# Antibody Fv recognition of an archaeal thioredoxin

Target, thioredoxin from Archaea: MIPLISPENIKKEERHRVFVWFTSPGCVPCRNLEPVMLRLYYHWRKKVDFLRISVDEYPEFAQENDITSVPTLVYYKDGKEVGRLDGIIKAEDIERLLKA

Starting Fv, with heavy (H:) and light (L:) chains each numbered sequentially: VH: QVQLQQSGAELVKPGASVKLSCKASGYNFKLLIIQWVKQRPGQGLEWIGEIFPIFALTNYNQKFKGKATLTVDTSSSTAYMQLSSLTSEDSAVYYCANLNNYSAYWGQGTTLTVSS VL: DVVMTQTPLSLPVSLGDQASISCRSSQSLLSSNGNTALHWYLQKPGQSPKLLIYKVSNRASGVPDRFSGSGSGTDFTLKISRVEAEDLGVYFCSQLSFDPDTFGGGTKLEIK

Modelled complex:
């Protein structure tokens, strides 16, 4: 289970490694990415917090962070963005980002 | 909102097998990692294993390999645990659960009594 | 396996007292990426466990602020600042950092 949450959860002190999946309701590419995300979640969940944020519920946050499309994946270390993926997203690209 | 409804109490004889069920609702079943936990008085809680329905992936505590078998039926949103070669040591309350680093959902438990 | 040791096994209190429960792990729960998956549960009589504290110190939704968690490495503490009747039951710590997941033996919080 990857929780759908509000953006303040990204920078909580207990969240040292956070992988955020920006989605919207009815996003077909988001649904198609879900099996890949869930497989990565299963293998990485003890090391990295996986969170999902709805751009429809938080449009100002999405705009402020340059989230111009969904799905967009952003990786944070101790509250700082270290990389992101959008467009055509493959599992190997995500795994490369998680290892950074 | 995840709800886990477990099957009723079981009274079985040593040497038999039993299949316990856990019906999930309130979330997409394929996406729920379902764990099973044994609770005996004085023994505390023991993690048995887990199943991730979308991939049919299982992970077992080594202690329970050969004792427990985890399966799912996605059409009924139900997870199953079969316990084989029952002994009195298997008498316990068994929970299904979805446990993670930020939330936890537990079934109500199923009491299994193995009586000679 | 990571062994989780709780003390005390039984903790008799009067309502309004502060209560403190200790959990010690057989190895450090601080992973190389900084996560510590140490959680606390309360199991009331006849009920399944319920999450109180996740990742050492974070209260789960709906948990009153009289509950607090602290610790690091191998030593962790759950504190209840003013015990209420609804707090009675068995408290468990757990670790999800290492396979298999393991639980403490429990601490029964009960009235003197």
């Amino acid at each position: 289970m990857i929780p759908l949450i509000s953006p303040e959860n990204i920078k909580k002190e207990e969240r040292h490694r956070v992988f955020v999946w920006f989605t919207s309701p009815g996003c077909v590419p988001c649904r198609n990415l879900e099996p890949v995300m869930l497989r990565l979640y299963y293998h990485w969940r003890k090391k990295v917090d996986f969170l999902r944020i709805s751009v429809d519920e938080y449009p100002e946050f999405a705009q402020e962070n340059d989230i111009t499309s969904v799905p967009t994946l952003v990786y944070y270390k101790d509250g700082k963005e270290v990389g992101r993926l959008d467009g055509i997203i493959k599992a190997e690209d995500i795994e490369r980002l998680l290892k950074a | 909102q995840v709800q886990l409804q477990q099957s009723g109490a079981e009274l079985v004889k040593p040497g038999a097998s039993v299949k316990l069920s856990c019906k999930a609702s309130g979330y997409n079943f394929k996406l729920l990692i379902i764990q099973w936990v044994k609770q005996r008085p004085g023994q505390g809680l023991e993690w048995i294993g887990e199943i991730f329905p979308i991939f049919a992936l299982t992970n077992y505590n080594q202690k329970f390999k050969g004792k427990a078998t985890l399966t799912v039926d996605t059409s009924s949103s139900t997870a199953y645990m079969q316990l084989s070669s029952l002994t009195s040591e298997d008498s316990a309350v068994y929970y299904c659960a979805n446990l993670n680093n930020y939330s936890a959902y537990w079934g109500q438990g199923t009491t299994l009594t193995v009586s000679s | 396996d990571v062994v989780m040791t709780q003390t005390p096994l039984s903790l008799p209190v009067s309502l309004g007292d502060q209560a403190s429960i200790s959990c010690r792990s057989s190895q450090s729960l601080l992973s190389s990426n900084g996560n510590t998956a140490l959680h606390w549960y309360l199991q009331k009589p006849g009920q399944s466990p319920k999450l109180l504290i996740y990742k050492v110190s974070n209260r789960a939704s709906g948990v009153p602020d009289r509950f607090s968690g602290s610790g690091s490495g191998t030593d962790f503490t759950l504190k209840i600042s003013r015990v209420e009747a609804e707090d009675l039951g068995v408290y468990f710590c757990s670790q999800l950092s290492f396979d298999p997941d393991t639980f403490g033996g429990g601490t029964k919080l009960e009235i003197k």

Every structure and binding outcome described here is computed, and none is measured.

1. H:S103A with L:D101K is predicted to make the Fv bind far worse. In the parent sequence, H:Ser103 makes no lasting contact, while L:Asp101 forms a salt bridge with the target's Lys46. A lysine here could repel Lys46, but the candidate yields no reliable pose in which to check this. Neither substitution is kept.

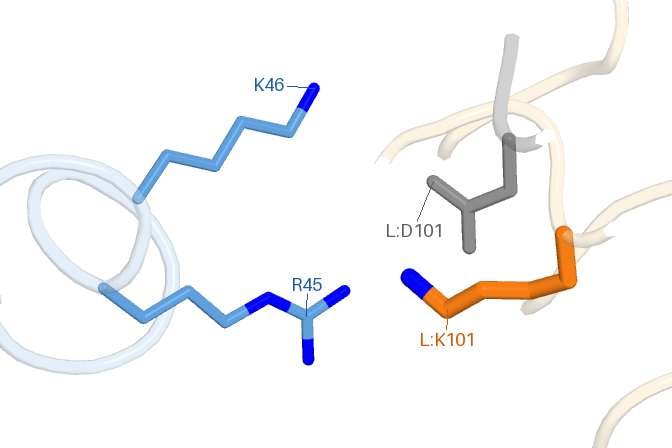
L:D101K beside target Arg45 and Lys46, with the old side chain gray, the new one orange and target residues blue. Only one of the repeated predictions is pictured each time, with dashes for its possible hydrogen bonds; the description keeps to bonds found in a majority of the models.

2. In the H:E50W and L:D99R variant, the modelled interaction is greatly weakened. H:Glu50 normally packs against and hydrogen-bonds to target Tyr42 and pairs with Arg45, while L:Asp99 pairs with Lys46. No dependable pose emerges, though stripping acids from a basic patch is a plausible cause. The parent sequence stands.

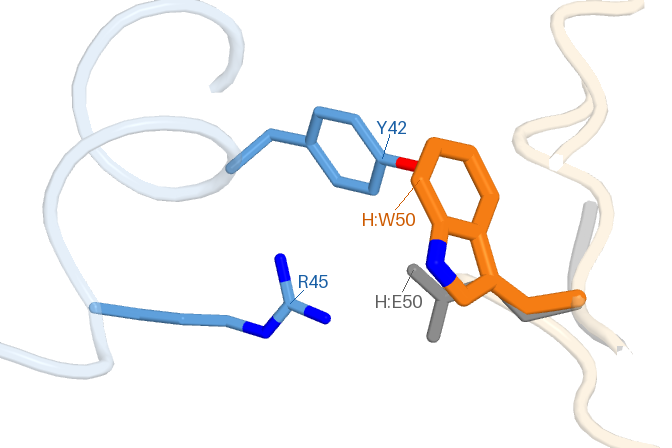
H:E50W near target Tyr42 and Arg45, with the variant overlaid on the earlier pose.

3. In the computed complex, the H:L31Y and H:N100E variant binds more favorably than the parent sequence. H:Tyr31, in CDR-H1, keeps the leucine's packing against Leu38 on a target helix. H:Glu100, in CDR-H3, grazes Tyr41, where the asparagine had no steady partner. Elsewhere, L:Ser32 gains a backbone hydrogen bond with target Arg17, and L:Asn33 meets Lys46. The credit cannot be divided, and both substitutions are carried forward.

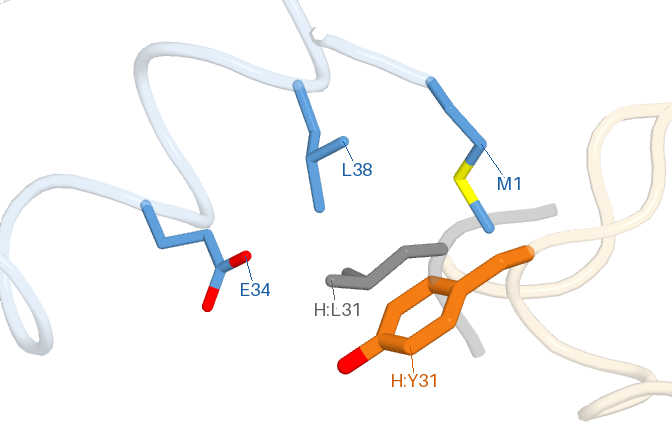
H:L31Y with target Met1, Glu34 and Leu38.

4. Modelling indicates that L:A37L strengthens the interface. The alanine in CDR-L1 has no stable contact, whereas leucine reaches target Lys46, probably exploiting the nonpolar stem of the lysine. The pose shifts: H:Ile33 now packs against target Tyr41 and Arg45, and H:Tyr102 against Asp49, while L:Ser31 and L:Ser32 give up backbone-directed hydrogen bonds. The added packing appears to outweigh that loss, and L:Leu37 joins the parent sequence.

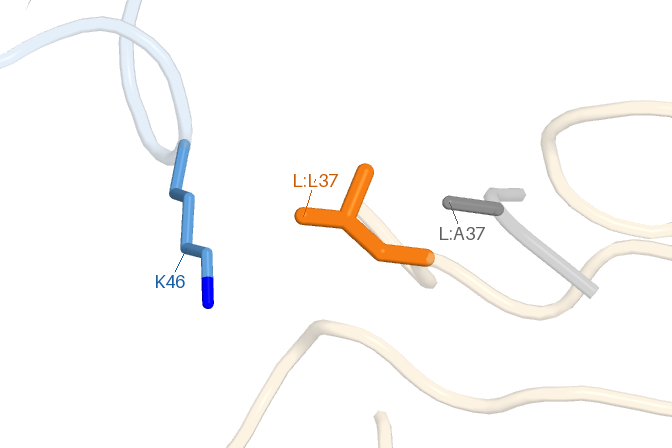
L:A37L with target Lys46.

5. Given H:Y27T and L:N35Y, predicted binding rises. H:Thr27 touches target Met1 as the tyrosine did. In CDR-L1, L:Asn35 only hydrogen-bonded to the backbone of target Lys47. L:Tyr35 lies against Arg15, His16 and Lys47, and hydrogen-bonds to Asp49 and the backbone of His16 and Arg17. Nearby, L:Tyr54 trades target Glu14 for Glu13, which H:Tyr102 also meets, and L:Lys55 loses its salt bridge with Asp49. The contacts suggest that L:Tyr35 matters more, although it is not isolated. Both substitutions are retained.

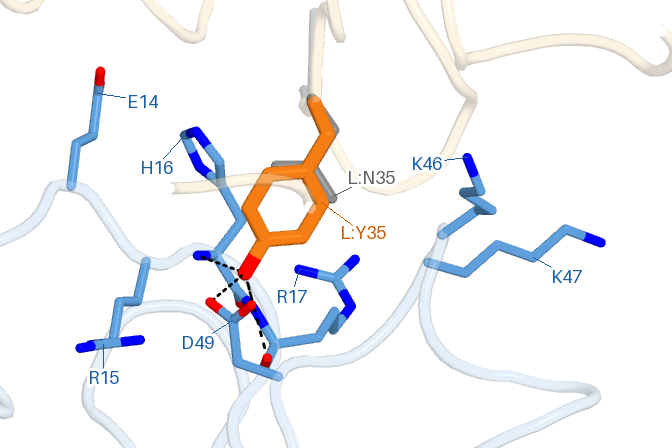
L:N35Y among target Glu14 to Arg17, Lys46, Lys47 and Asp49.

6. L:Y54L is expected to make the Fv bind worse. This framework tyrosine packs against target Glu13 and hydrogen-bonds to it. Leucine, shorter and without a hydroxyl, holds no steady contact, and H:Tyr102 also leaves Glu13 for Arg15. Both reach and polarity seem useful here, and the tyrosine stays.

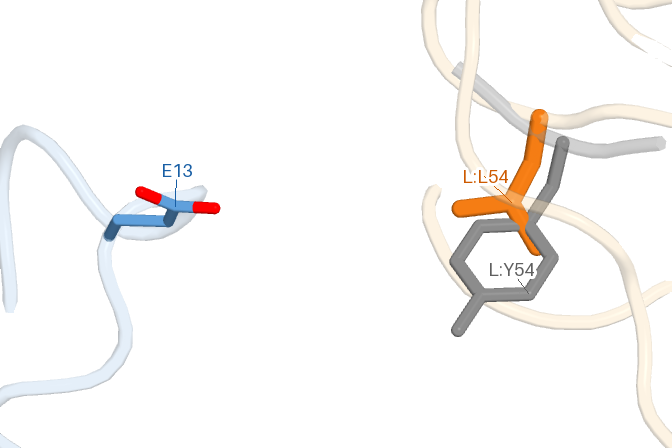
L:Y54L with target Glu13.

7. In the H:N101H and H:Y102V variant, the computed interaction is much weaker. H:His101 preserves the asparagine's hydrogen bond to the backbone of target Arg45 and adds packing against Lys46. H:Val102, however, loses the tyrosine's packing against Glu13 and Asp49 and its hydrogen bond to Asp49. L:Tyr54 lets go of Glu13 too. The valine is the likelier liability, and the pair is dropped.

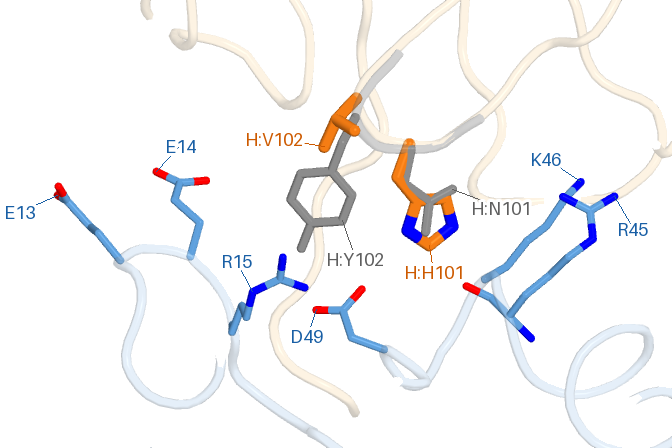
H:N101H and H:Y102V with target Glu13 to Arg15, Arg45, Lys46 and Asp49.

8. In the modelled complex, the H:N101H and L:Y35R variant binds far less favorably than the parent sequence. H:His101 keeps the backbone bond to target Arg45 and adds one to Asp49. L:Arg35 forms a salt bridge with Asp49 and contacts Arg45 through Val48, but abandons the tyrosine's hold on Arg15 through Arg17. H:Tyr102 also loses Asp49. The new polar contacts apparently cannot replace the rings' interactions, although the histidine may share responsibility. Neither substitution is adopted.

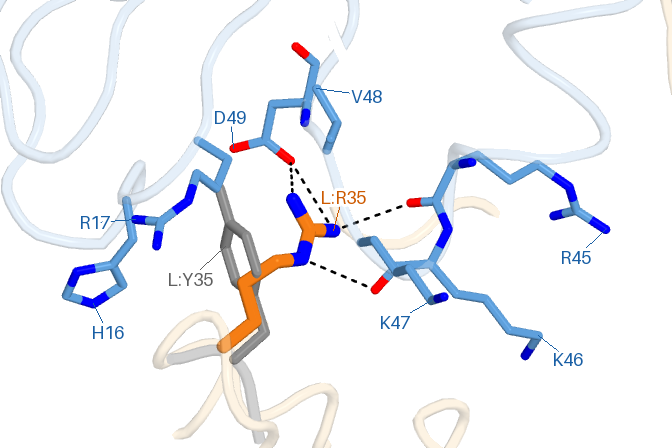
L:Y35R with target His16, Arg17 and Arg45 to Asp49.

9. The prediction is that H:I33L with H:T58A weakens the interface. H:Leu33 still meets target Tyr42 and Arg45 but misses Tyr41, and H:Ala58 loses the threonine's marginal contact with Tyr42. H:Tyr102 exchanges target Glu13 and Asp49 for Pro3. Isoleucine's branching may fit this helix better, though the paired change leaves that uncertain. The parent sequence is kept.

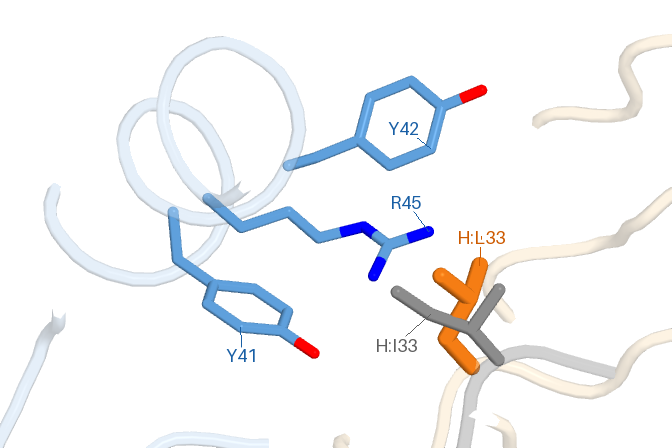
H:I33L against target Tyr41, Tyr42 and Arg45.

10. With H:Y102W, expected binding drops. The tryptophan rests against target Pro3 in place of Glu13 and Asp49, and the hydrogen bond to Asp49 disappears. L:Lys55 gains a salt bridge with Asp49 but comes close to the like-charged Arg15. An aromatic ring alone thus seems insufficient, and tyrosine, whose size and hydroxyl probably both count, remains.

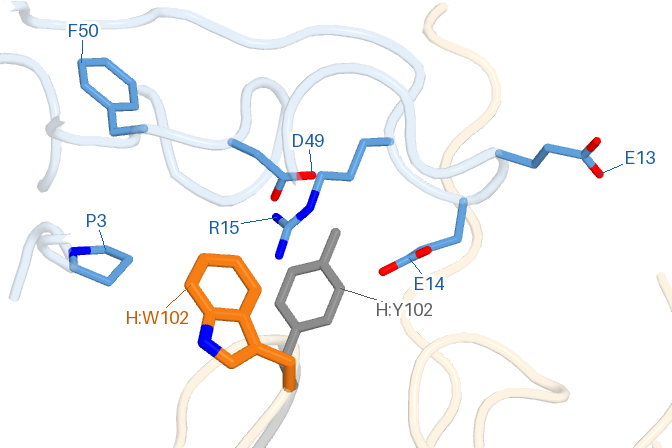
H:Y102W with target Pro3, Glu13 to Arg15, Asp49 and Phe50.

11. H:I33Y with H:Y102E is predicted to make the Fv bind much worse. H:Tyr33 retains target Tyr42 and Arg45 but, despite its size, loses Tyr41. H:Glu102 finds no lasting partner, perhaps because it brings negative charge to a site bordered by Glu13 and Asp49. L:Asn33 also loses its contact with target Arg17 and its backbone bond to Lys47. Both substitutions are discarded.

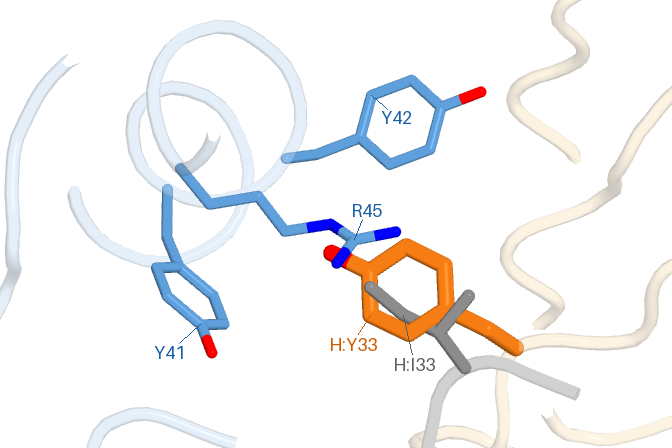
H:I33Y against target Tyr41, Tyr42 and Arg45.

12. In the H:E50L and L:D101T variant, the modelled interaction is weakened. H:Leu50 still packs against target Tyr42 but can neither hydrogen-bond to it nor pair with Arg45. L:Thr101 forfeits the salt bridge with Lys46, and H:Tyr102 slips off Glu13 and Asp49. As in candidates 1 and 2, the result suggests that this basic patch favors acidic partners. The parent sequence keeps them.

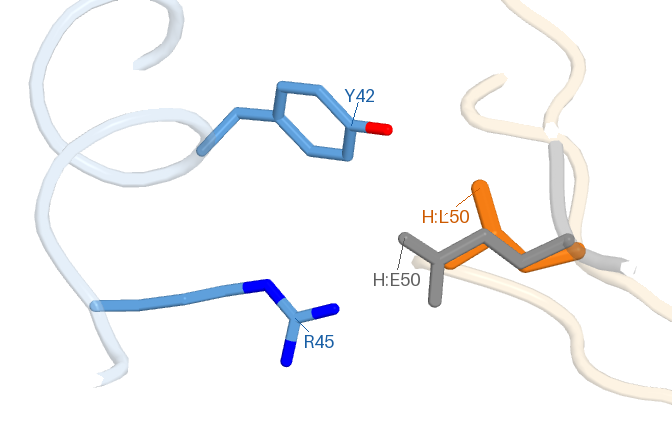
H:E50L with target Tyr42 and Arg45.

13. In the computed complex, the H:Y102T and L:D101T variant binds much less favorably than the parent sequence. H:Thr102 has a hydroxyl but seems too short to deliver it to target Asp49, and it makes no stable contact. L:Thr101 merely brushes Lys46, where aspartate formed a salt bridge. Either loss could contribute, and neither substitution is carried forward.

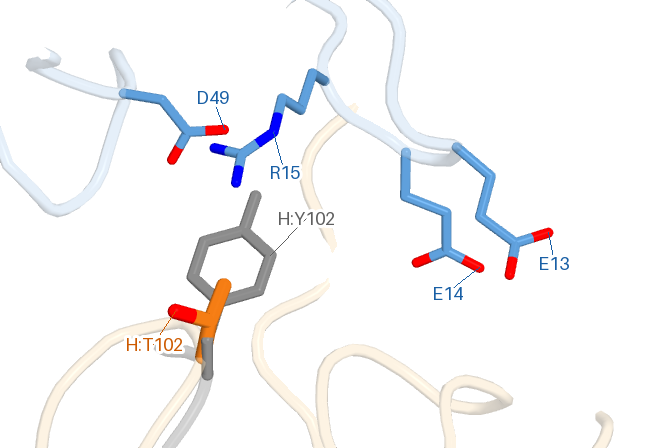
H:Y102T with target Glu13 to Arg15 and Asp49.

14. Modelling indicates that H:F52I greatly weakens the interface. In CDR-H2, the phenylalanine spans target Leu38, Tyr41 and Tyr42, whereas isoleucine reaches only Leu38. H:Tyr102 and L:Tyr54 also lose their packing against Glu13, and salt bridges gained elsewhere do not compensate. This lone substitution suggests that the helix needs a broad aromatic face, beyond hydrophobicity alone. H:Phe52 stays.

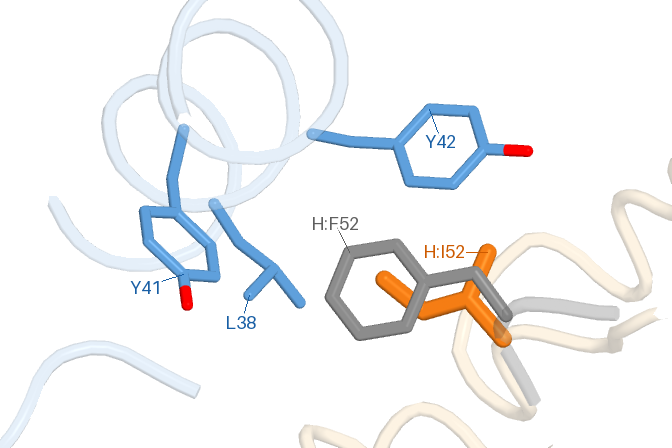
H:F52I against target Leu38, Tyr41 and Tyr42.

15. Given H:A56S and L:Y35N, predicted binding falls. Neither alanine nor serine at H:56 engages the target steadily. The restored L:Asn35 hydrogen-bonds only to the backbone of target Lys46, giving up the tyrosine's contacts with Arg15 through Arg17, Lys47 and Asp49. This supports, without proving, the reading of candidate 5, and the parent sequence is unchanged.

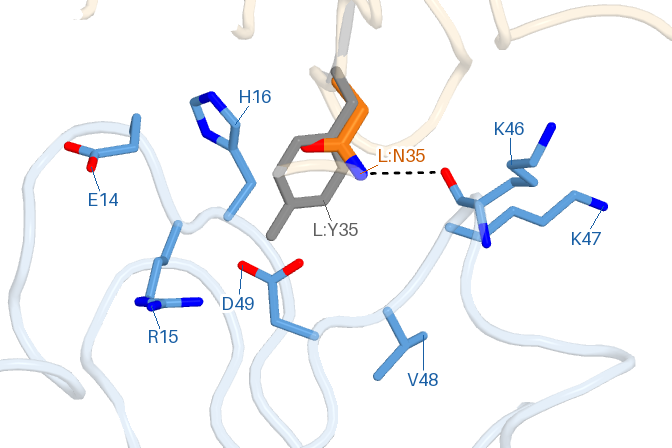
L:Y35N with target Glu14 to His16 and Lys46 to Asp49.

The best design overall is candidate 5, which carries H:Y27T, H:L31Y, H:N100E, L:N35Y and L:A37L. It is predicted to bind far better than the starting Fv, and its interface is modelled with confidence.

Final sequence: VH: QVQLQQSGAELVKPGASVKLSCKASGTNFKYLIIQWVKQRPGQGLEWIGEIFPIFALTNYNQKFKGKATLTVDTSSSTAYMQLSSLTSEDSAVYYCANLENYSAYWGQGTTLTVSS VL: DVVMTQTPLSLPVSLGDQASISCRSSQSLLSSNGYTLLHWYLQKPGQSPKLLIYKVSNRASGVPDRFSGSGSGTDFTLKISRVEAEDLGVYFCSQLSFDPDTFGGGTKLEIK

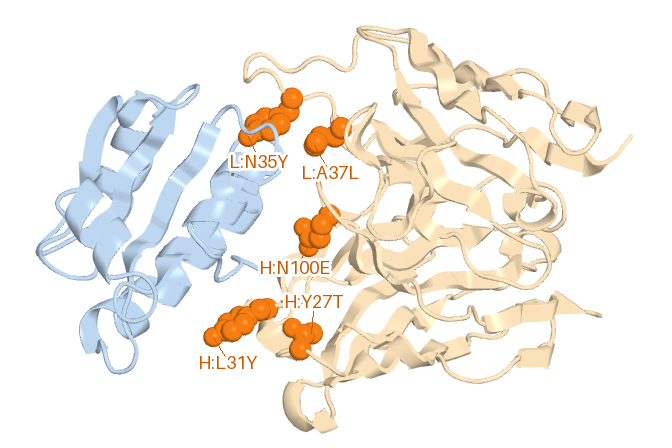
The final complex, with the target pale blue, the Fv pale orange and side chains that differ from the start shown as orange spheres.

On the target helix bearing Leu38, Tyr41 and Tyr42, the predictions favor closely fitted nonpolar and aromatic side chains. H:Phe52 is the clearest case, supported by H:Ile33 and by the untested H:Phe55 and H:Leu57. In the final model, H:Tyr31 and H:Glu100 add hydrogen bonds to target Glu34 and Tyr41, respectively. The basic pair Arg45 and Lys46 favors acids at H:50 and L:101, with leucine at L:37 against the lysine. The region spanning target Glu13 to Arg17, together with Asp49, favors tyrosines at L:35, L:54 and H:102, each of which both packs and hydrogen-bonds.

The predictions argue against removing or reversing the acidic charges, replacing H:Phe52 with a smaller aliphatic residue, or exchanging those tyrosines, even for tryptophan at H:102 or a salt-bridging arginine at L:35. The evidence is firmest at L:37, L:54, H:52 and H:102, where substitutions are tested alone.